The target was a DUF4440 domain-containing protein: MRPEDEIRATVDRETRAWDTQDVELLLSVFHPDMVWVWPRTYTSIDPLDWVVKMGRFNAARWGSVYEDLFTRYELVHNRRSIAKIQVSAEGDGAMAVVDIDTLWRERATGDESNHWFGRTCKVYALVADGWKMTMHTGALRYE

The starting design was a 65-residue minibinder: MSRFEREYREALEPLFVKLRFIERMRERGELDEDDEARARFAERVIRKVVARIIRKLREEEERER

In silico complex, binder last:
Amino acid sequence: MRPEDEIRATVDRETRAWDTQDVELLLSVFHPDMVWVWPRTYTSIDPLDWVVKMGRFNAARWGSVYEDLFTRYELVHNRRSIAKIQVSAEGDGAMAVVDIDTLWRERATGDESNHWFGRTCKVYALVADGWKMTMHTGALRYE
Amino acid sequence: MSRFEREYREALEPLFVKLRFIERMRERGELDEDDEARARFAERVIRKVVARIIRKLREEEERER
């Protein structure tokens, strides 16, 4: 299987984890040194405005955050489109740019303001047990 | 839009903003020793991918001359 196909499969595995609210599957995508940065708004392209919301990767803590999300919210839709995949010449680094439109409805109220919309960029490293995400930017709109 | 501009918008810019984020955190003294190691690991991977994109763009330009 070509490395680009492996990255596509890793992105698809993450998508399946979101679509089925499978916390263990979702956590399986992350490198132990994973860094998730989050722009304050989808137009906050200046990194001075970004935050590290969940802190250092920790499977138990991140898992609890995702379990809370899935308990409190119903997934309305999850549209994901891979705009770009690039693997390094060494074959052990990669990126995927994924455009997302993910809408959640709060179960208690029916509120649909929790909306992840924009271009994400995911960075991967190849380790002994496969490709793992090492850095992710939350959704941004670059226009 | 030129090929470089398209590659910039689709791939390079998202990668460069990650490098800018890391550098800004470093400049502000917001990386402890463990976070610095994570940041350097991420930077190394990002730079490998950038190098590949740039090389592919150069190769495509040469074929079209």

The site centred on a largely hydrophobic strand surface that included target M95, C121, V123 and M135, with V37 and W50 in loops beside it. Charged target residues lay around it, among them D33, R56, K84 and D92. The binder covered the site with two helices. Helix 1 presented P14, L15, V17, K18, F21 and I22, while helix 2 presented a face running from D35 to I53. Structures and the direction of every change in binding were predicted by computation, and none was checked by measurement. Each design was made from the best one so far, called the template, and compared with it. All changes were in the binder.

E7R came out far behind the starting design in the prediction. E7, on helix 1, had formed a salt bridge with target K84, and the variant could not be placed reliably on the target. Repulsion between arginine and lysine was a plausible cause, though there were no dependable new contacts to check it against.

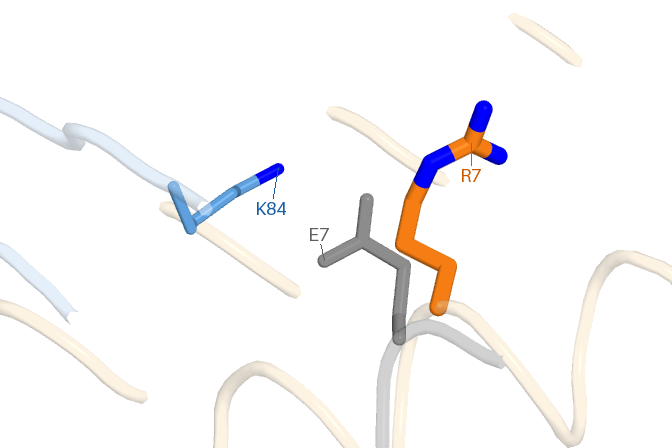
E7R laid onto the earlier design's pose beside target K84, with the old side chain in gray, the new one in orange and the target's residues in blue. Throughout, dashed lines are the polar contacts of just the one model drawn; a bond that most other predictions lack is treated as absent in the text.

P14W+R52H also underperformed badly in silico. In the template, P14 on helix 1 rested against target C121, and R52 on helix 2 lay along target Q86, S88 and A89. The variant gave no trustworthy bound structure. Tryptophan may have been too bulky, or histidine too short to replace arginine, but the two effects could not be separated.

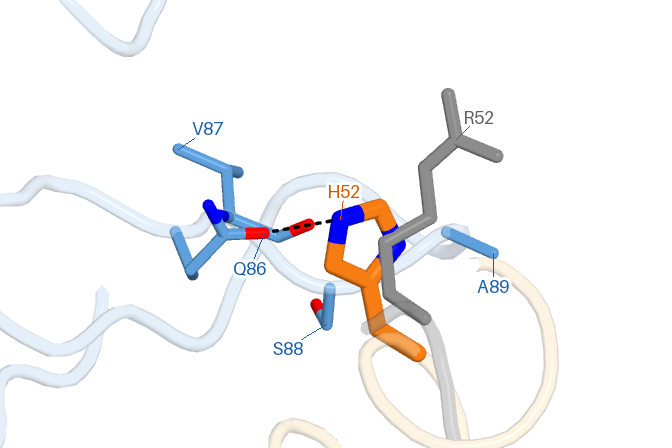
R52H with target Q86, V87, S88 and A89.

K18L+R28I came out far ahead in the prediction and became the template. K18, on helix 1, had reached among target C121, V123, M135 and T137, hydrogen bonding to T137 and the C121 backbone. L18 gave up those bonds and settled against target W50, M135 and T137. R28 had only grazed target L48, and I28 found no lasting partner. Elsewhere, binder Y8 replaced E7 and A11 at target K84. Relief from burying a charge in a hydrophobic patch was a likely explanation, although neither change was tested alone.

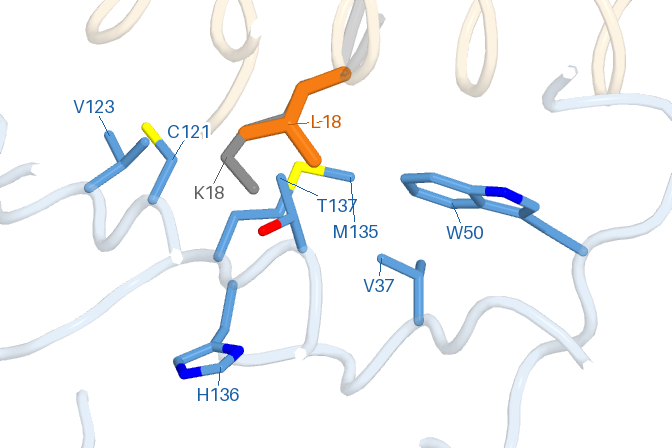
K18L among target W50, C121, V123, M135 and T137.

D32N left predicted binding essentially unchanged, and the template was kept. D32, in the loop between the binder's helices, had made a salt bridge with target R56, whereas the neutral asparagine held no consistent contact. That bridge appeared to be dispensable, perhaps because binder D35 could also pair with the same arginine.

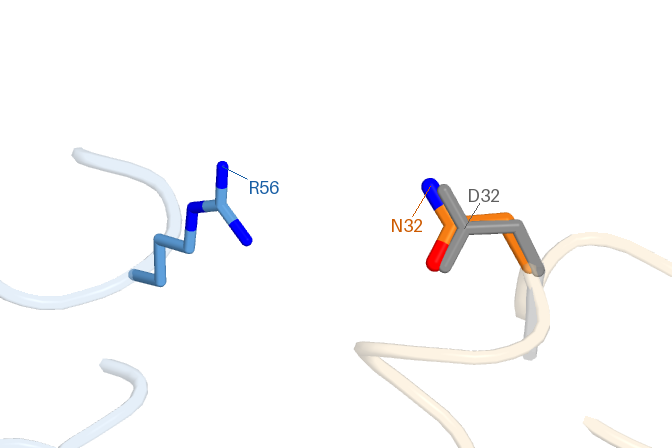
D32N beside target R56.

Y8S came out about level in the prediction and was not carried forward. The helix 1 tyrosine had leaned on target K84 and hydrogen bonded to it, while the much shorter serine hardly reached it. The tyrosine's contacts therefore seemed to bring little net benefit.

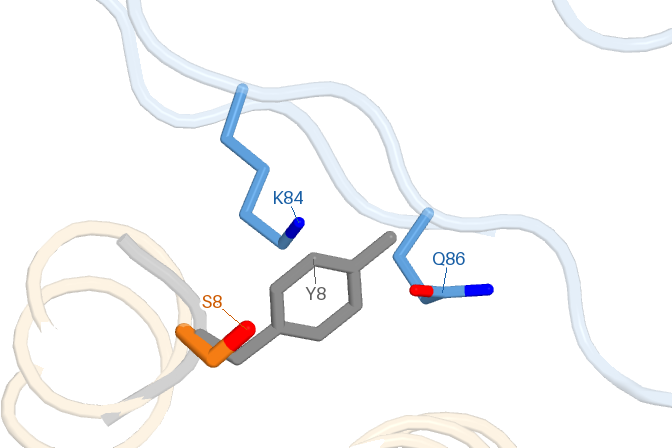
Y8S with target K84 and Q86.

For E7A+I53T, the predicted effect was strongly negative. E7 only brushed target K84 in this template, and alanine lost even that. On helix 2, I53 had sat against target Q86, which the smaller, more polar threonine scarcely met. Binder R52 gained hydrogen bonds to the backbone of target V87 and S88, but Y8 lost its hold on target K84. Poorer packing at position 53 may have contributed, though its share was not isolated.

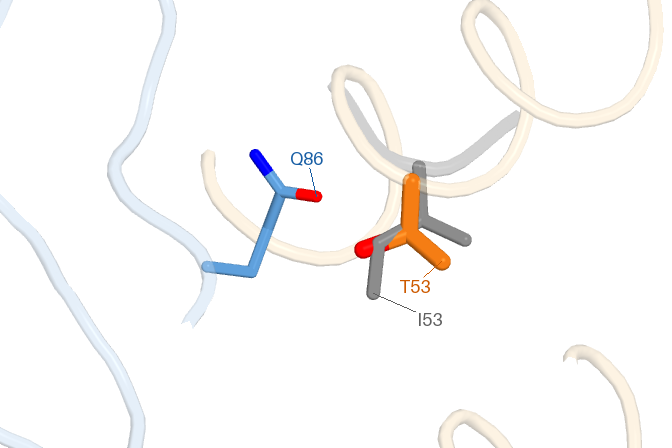
I53T beside target Q86.

A11V was expected to be a much weaker binder. A11, on helix 1, had touched target M95, and valine reached target K84 and V97 as well. Farther along the binder, E13 parted from target Y142, F21 from target M135 and D32 from target R56. The branched side chain may have wedged the helix out of position where a methyl group had let it sit close.

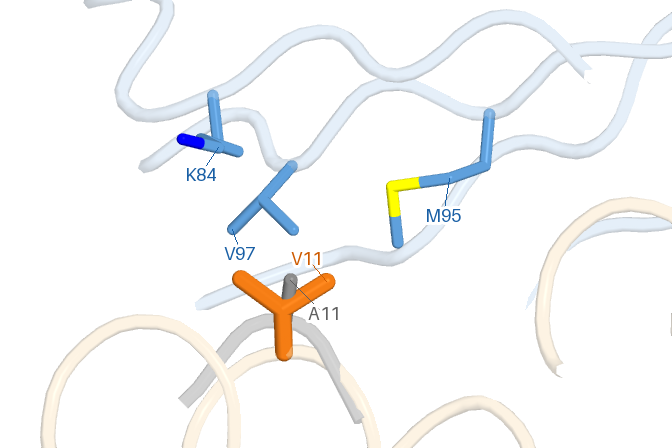
A11V with target K84, M95 and V97.

L18V+R24V sharply reduced predicted binding. V18 kept target M135 and T137 but fell short of W50, and V24, also on helix 1, met target L48 as the arginine had. Binder F21 lost its contact with target M135. Valine may have underfilled the space at position 18, but a cost from R24V could not be excluded.

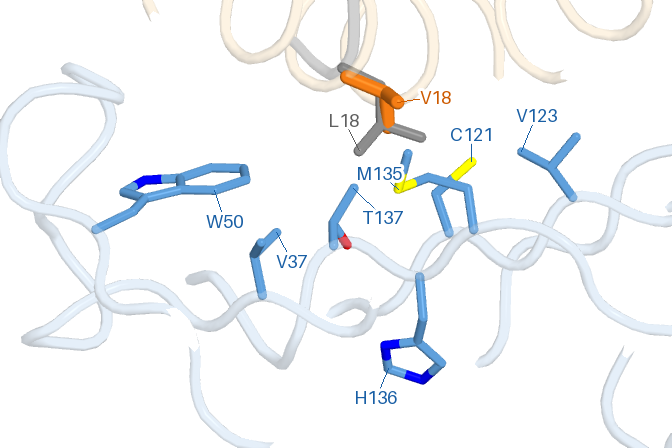
L18V among target V37, W50, M135 and T137.

F41R underperformed the template in silico. The helix 2 phenylalanine had nestled against target H31, A125 and T134. Arginine kept H31 and formed a salt bridge with target D33, but left A125 and T134. The new charge pair apparently did not repay the loss of the ring's nonpolar packing.

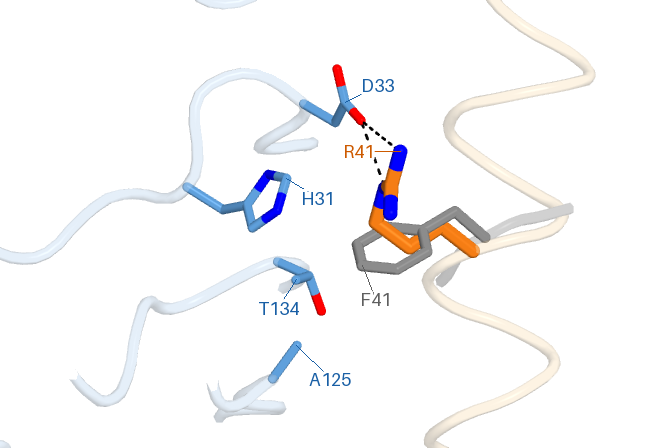
F41R with target H31, D33, A125 and T134.

L18Q came out far behind in the prediction. Glutamine stayed against target M135 and T137 and restored the hydrogen bond to the target C121 backbone that lysine had made, but it lost target W50. This single change suggested that a nonpolar side chain mattered more here than the bond. A buried amide must shed its water, and one hydrogen bond may not have covered that cost.

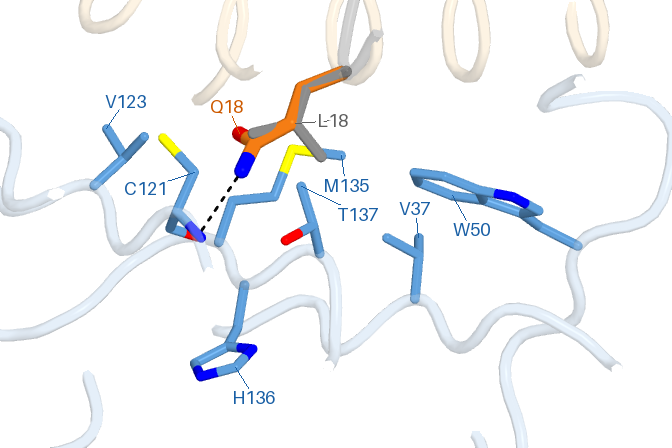
L18Q among target W50, C121, M135 and T137.

With K48N, predicted binding was greatly reduced. K48, on helix 2, had lain beside target E90 and formed a salt bridge with target D92. Asparagine retained the E90 contact without the bridge, and binder Y8 also came away from target K84. A long, positively charged side chain seemed to suit the target's acidic loop.

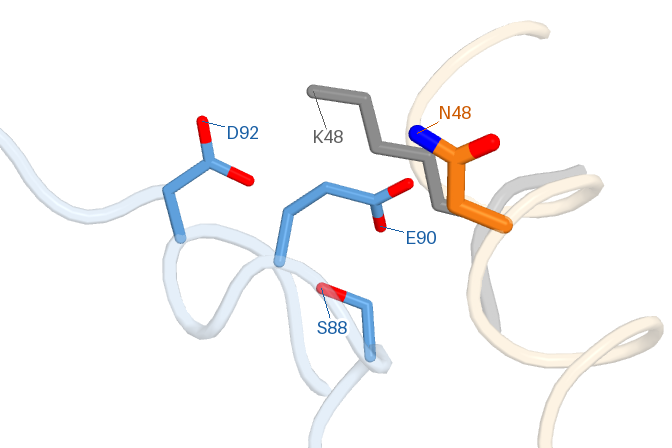
K48N with target S88, E90 and D92.

The predicted effect of P14V was negative. Valine preserved the proline's contact with target C121 and added one with target R119. However, binder E13 lost target Y142, and binder R38 lost its salt bridge with target D33. Proline may have shaped helix 1 in a way that fitted the site, although the local contacts alone did not explain the result.

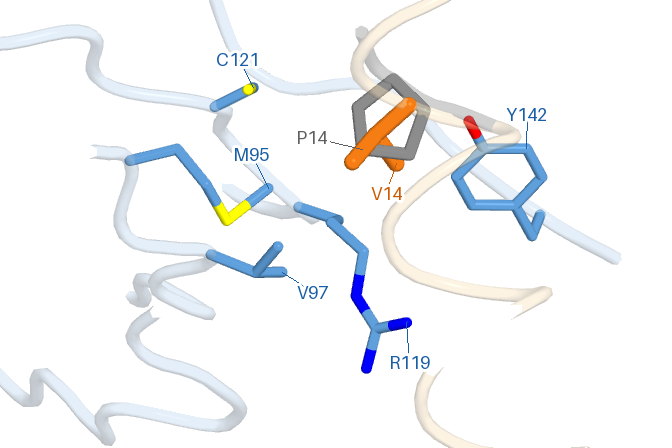
P14V with target V97, R119, C121 and Y142.

L15P was expected to be a weaker binder than the template. Both side chains met target M95 and C121, but the neighbouring part of helix 1 rearranged its contacts: Y8 left target K84, and A11 moved from target M95 to K84. Proline lacks the backbone hydrogen that a helix uses for bonding, so a second one directly after P14 probably distorted this stretch.

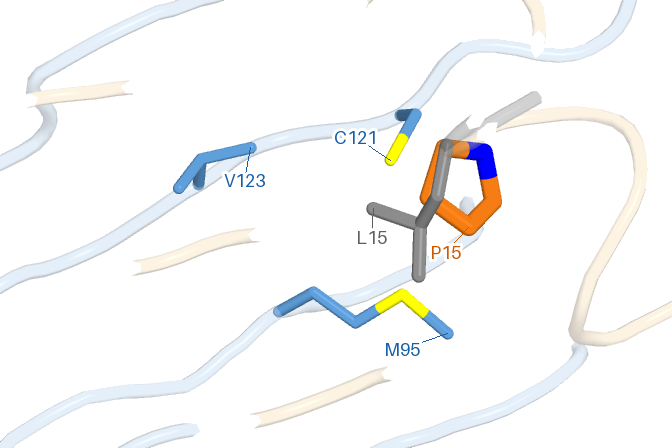
L15P with target M95, C121 and V123.

E13V+V17I performed about the same as the template in silico and was not adopted. V13 touched target Y142, as the glutamate had. I17 kept the valine's contact with target W50 and extended to target I45 and P47. The wider hydrophobic contact along helix 1 brought no evident advantage.

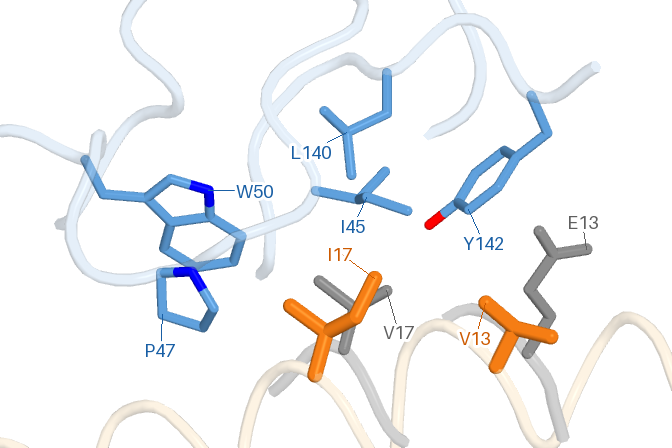
V17I and E13V with target I45, P47, W50, L140 and Y142.

Y8H improved predicted binding, and this design, which also carried K18L+R28I, became the template. Like tyrosine, histidine lay against target K84 and hydrogen bonded to it. Along helix 1, V17 took over target P47 from F21, which gained target V52. The smaller ring may have let the helix seat better, but serine had brought no gain, so small size alone was not enough. The similar contacts at position 8 left the reason uncertain.

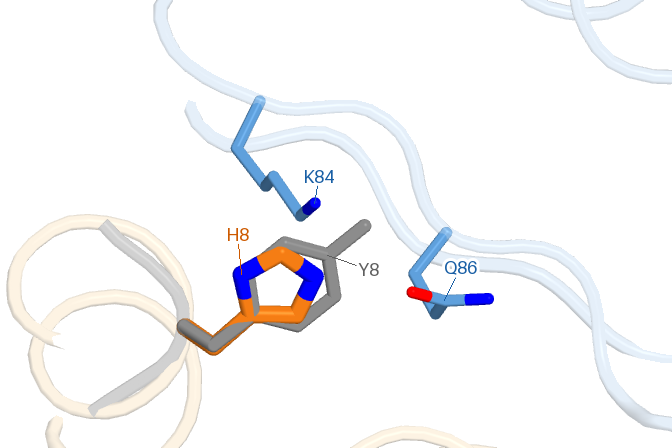
Y8H with target K84 and Q86.

F21L underperformed the new template by a wide margin in silico. The helix 1 phenylalanine had spanned target V37, W50, V51, V52 and M135. Leucine held V37 and W50 and picked up target P47, but lost V51, V52 and M135. Although hydrophobic, it seemed unable to fill this broad patch as the aromatic ring had.

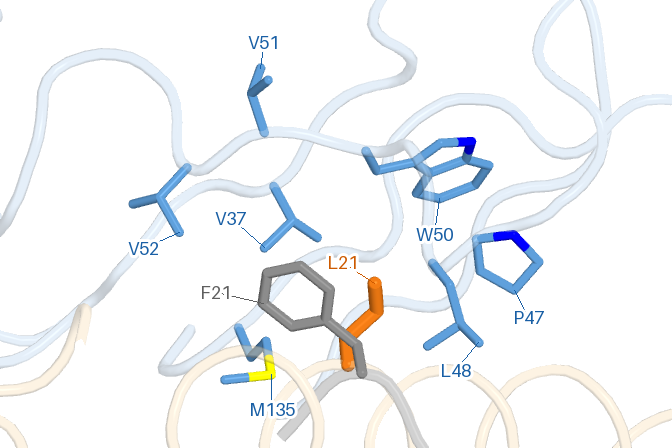
F21L among target V37, P47, W50, V51, V52 and M135.

P14K had a large negative predicted effect. Where proline had touched only target C121, lysine also stretched to target V97, R119 and Y142, bringing its positive charge close to the arginine's. Binder L15 lost target C121. Repulsion, added to the loss of proline's shape, could explain why lysine cost more than valine had at this position.

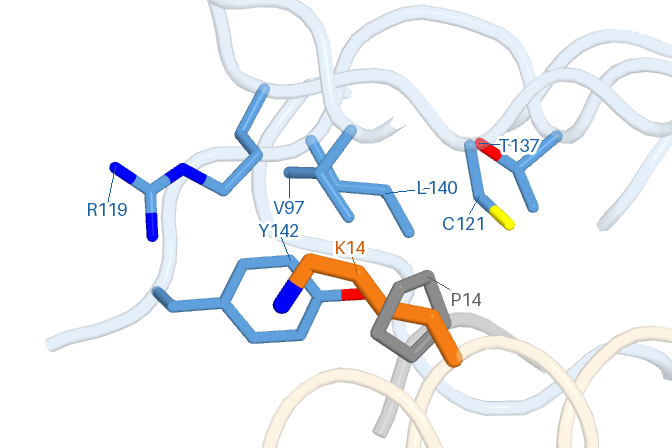
P14K with target V97, R119, C121 and Y142.

I22A+D32A was expected to bind much more weakly. I22, on helix 1, had covered target M135, which alanine no longer reached. In the binder's loop, A32 lost the salt bridge and only skimmed target R56. Because D32N had given up that bridge without a clear penalty, the loss of I22 was the likelier cause, though neither alanine was tested alone.

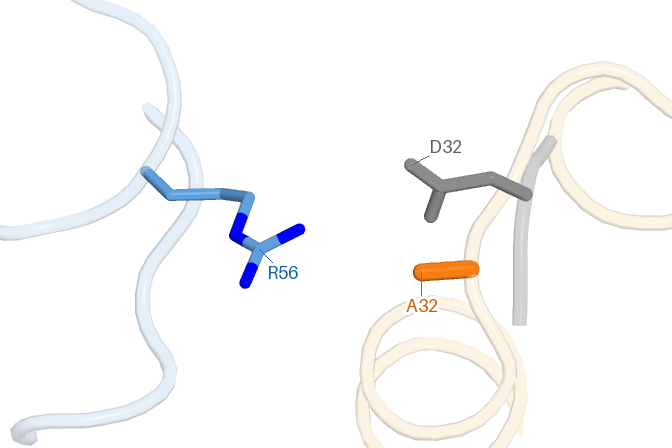
D32A beside target R56.

A37E came out behind in the prediction. Neither residue at this helix 2 position engaged the target consistently, so direct contacts offered no explanation. Elsewhere, binder V45 lost target G93 and binder F21 traded target V52 for P47, which hinted at an indirect shift in how the helices sat.

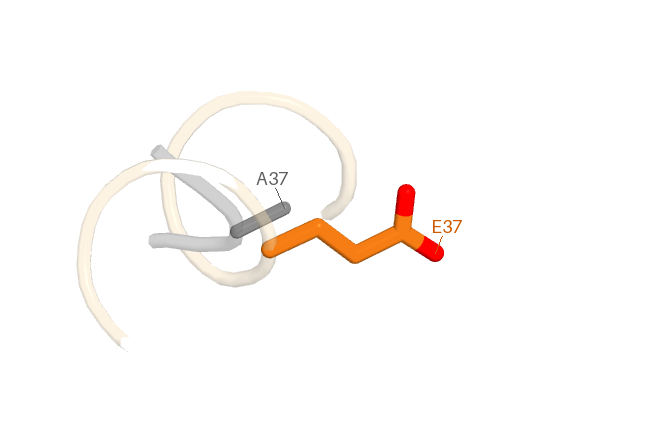
A37E, with no target residue near enough to be drawn.

The best design overall carried Y8H+K18L+R28I and came out far ahead of the start in the prediction, with a confidently modelled interface. Its sequence was: MSRFEREHREALEPLFVLLRFIERMREIGELDEDDEARARFAERVIRKVVARIIRKLREEEERER

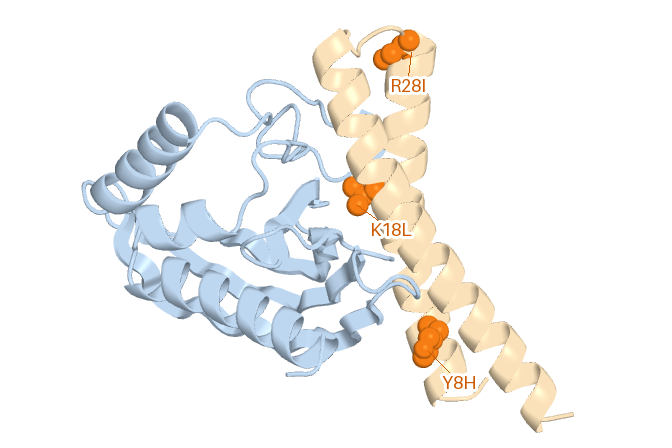
The whole final complex, with the target in pale blue, the binder in pale orange and the side chains that differ from the start as orange spheres.

Against this target, the predictions favored a closely fitted hydrophobic centre on helix 1. That meant leucine at binder position 18 against target M135 and T137, an aromatic ring at 21 across target V37, W50 and V52, and probably a bulky aliphatic side chain at 22. They also favored a small alanine at 11, proline at 14 and leucine at 15 over target M95 and C121. On helix 2, phenylalanine was preferred at 41. Binder V45, I46 and V49 extended the nonpolar face but were never varied.

Around that centre, the predictions favored histidine at binder position 8 beside target K84 and a positive charge at 48 for target D92. Asparagine at binder position 32, and valine at 13 together with isoleucine at 17, were tolerated. The changes to avoid were a polar side chain at 18, a smaller one at 21, added bulk at 11, a second proline at 15, glutamate at 37, and positive charge at 7, 14 or 41. An added contact or hydrogen bond did not by itself signal better predicted binding, which seemed to depend more on each side chain matching the size and polarity of the surface it faced.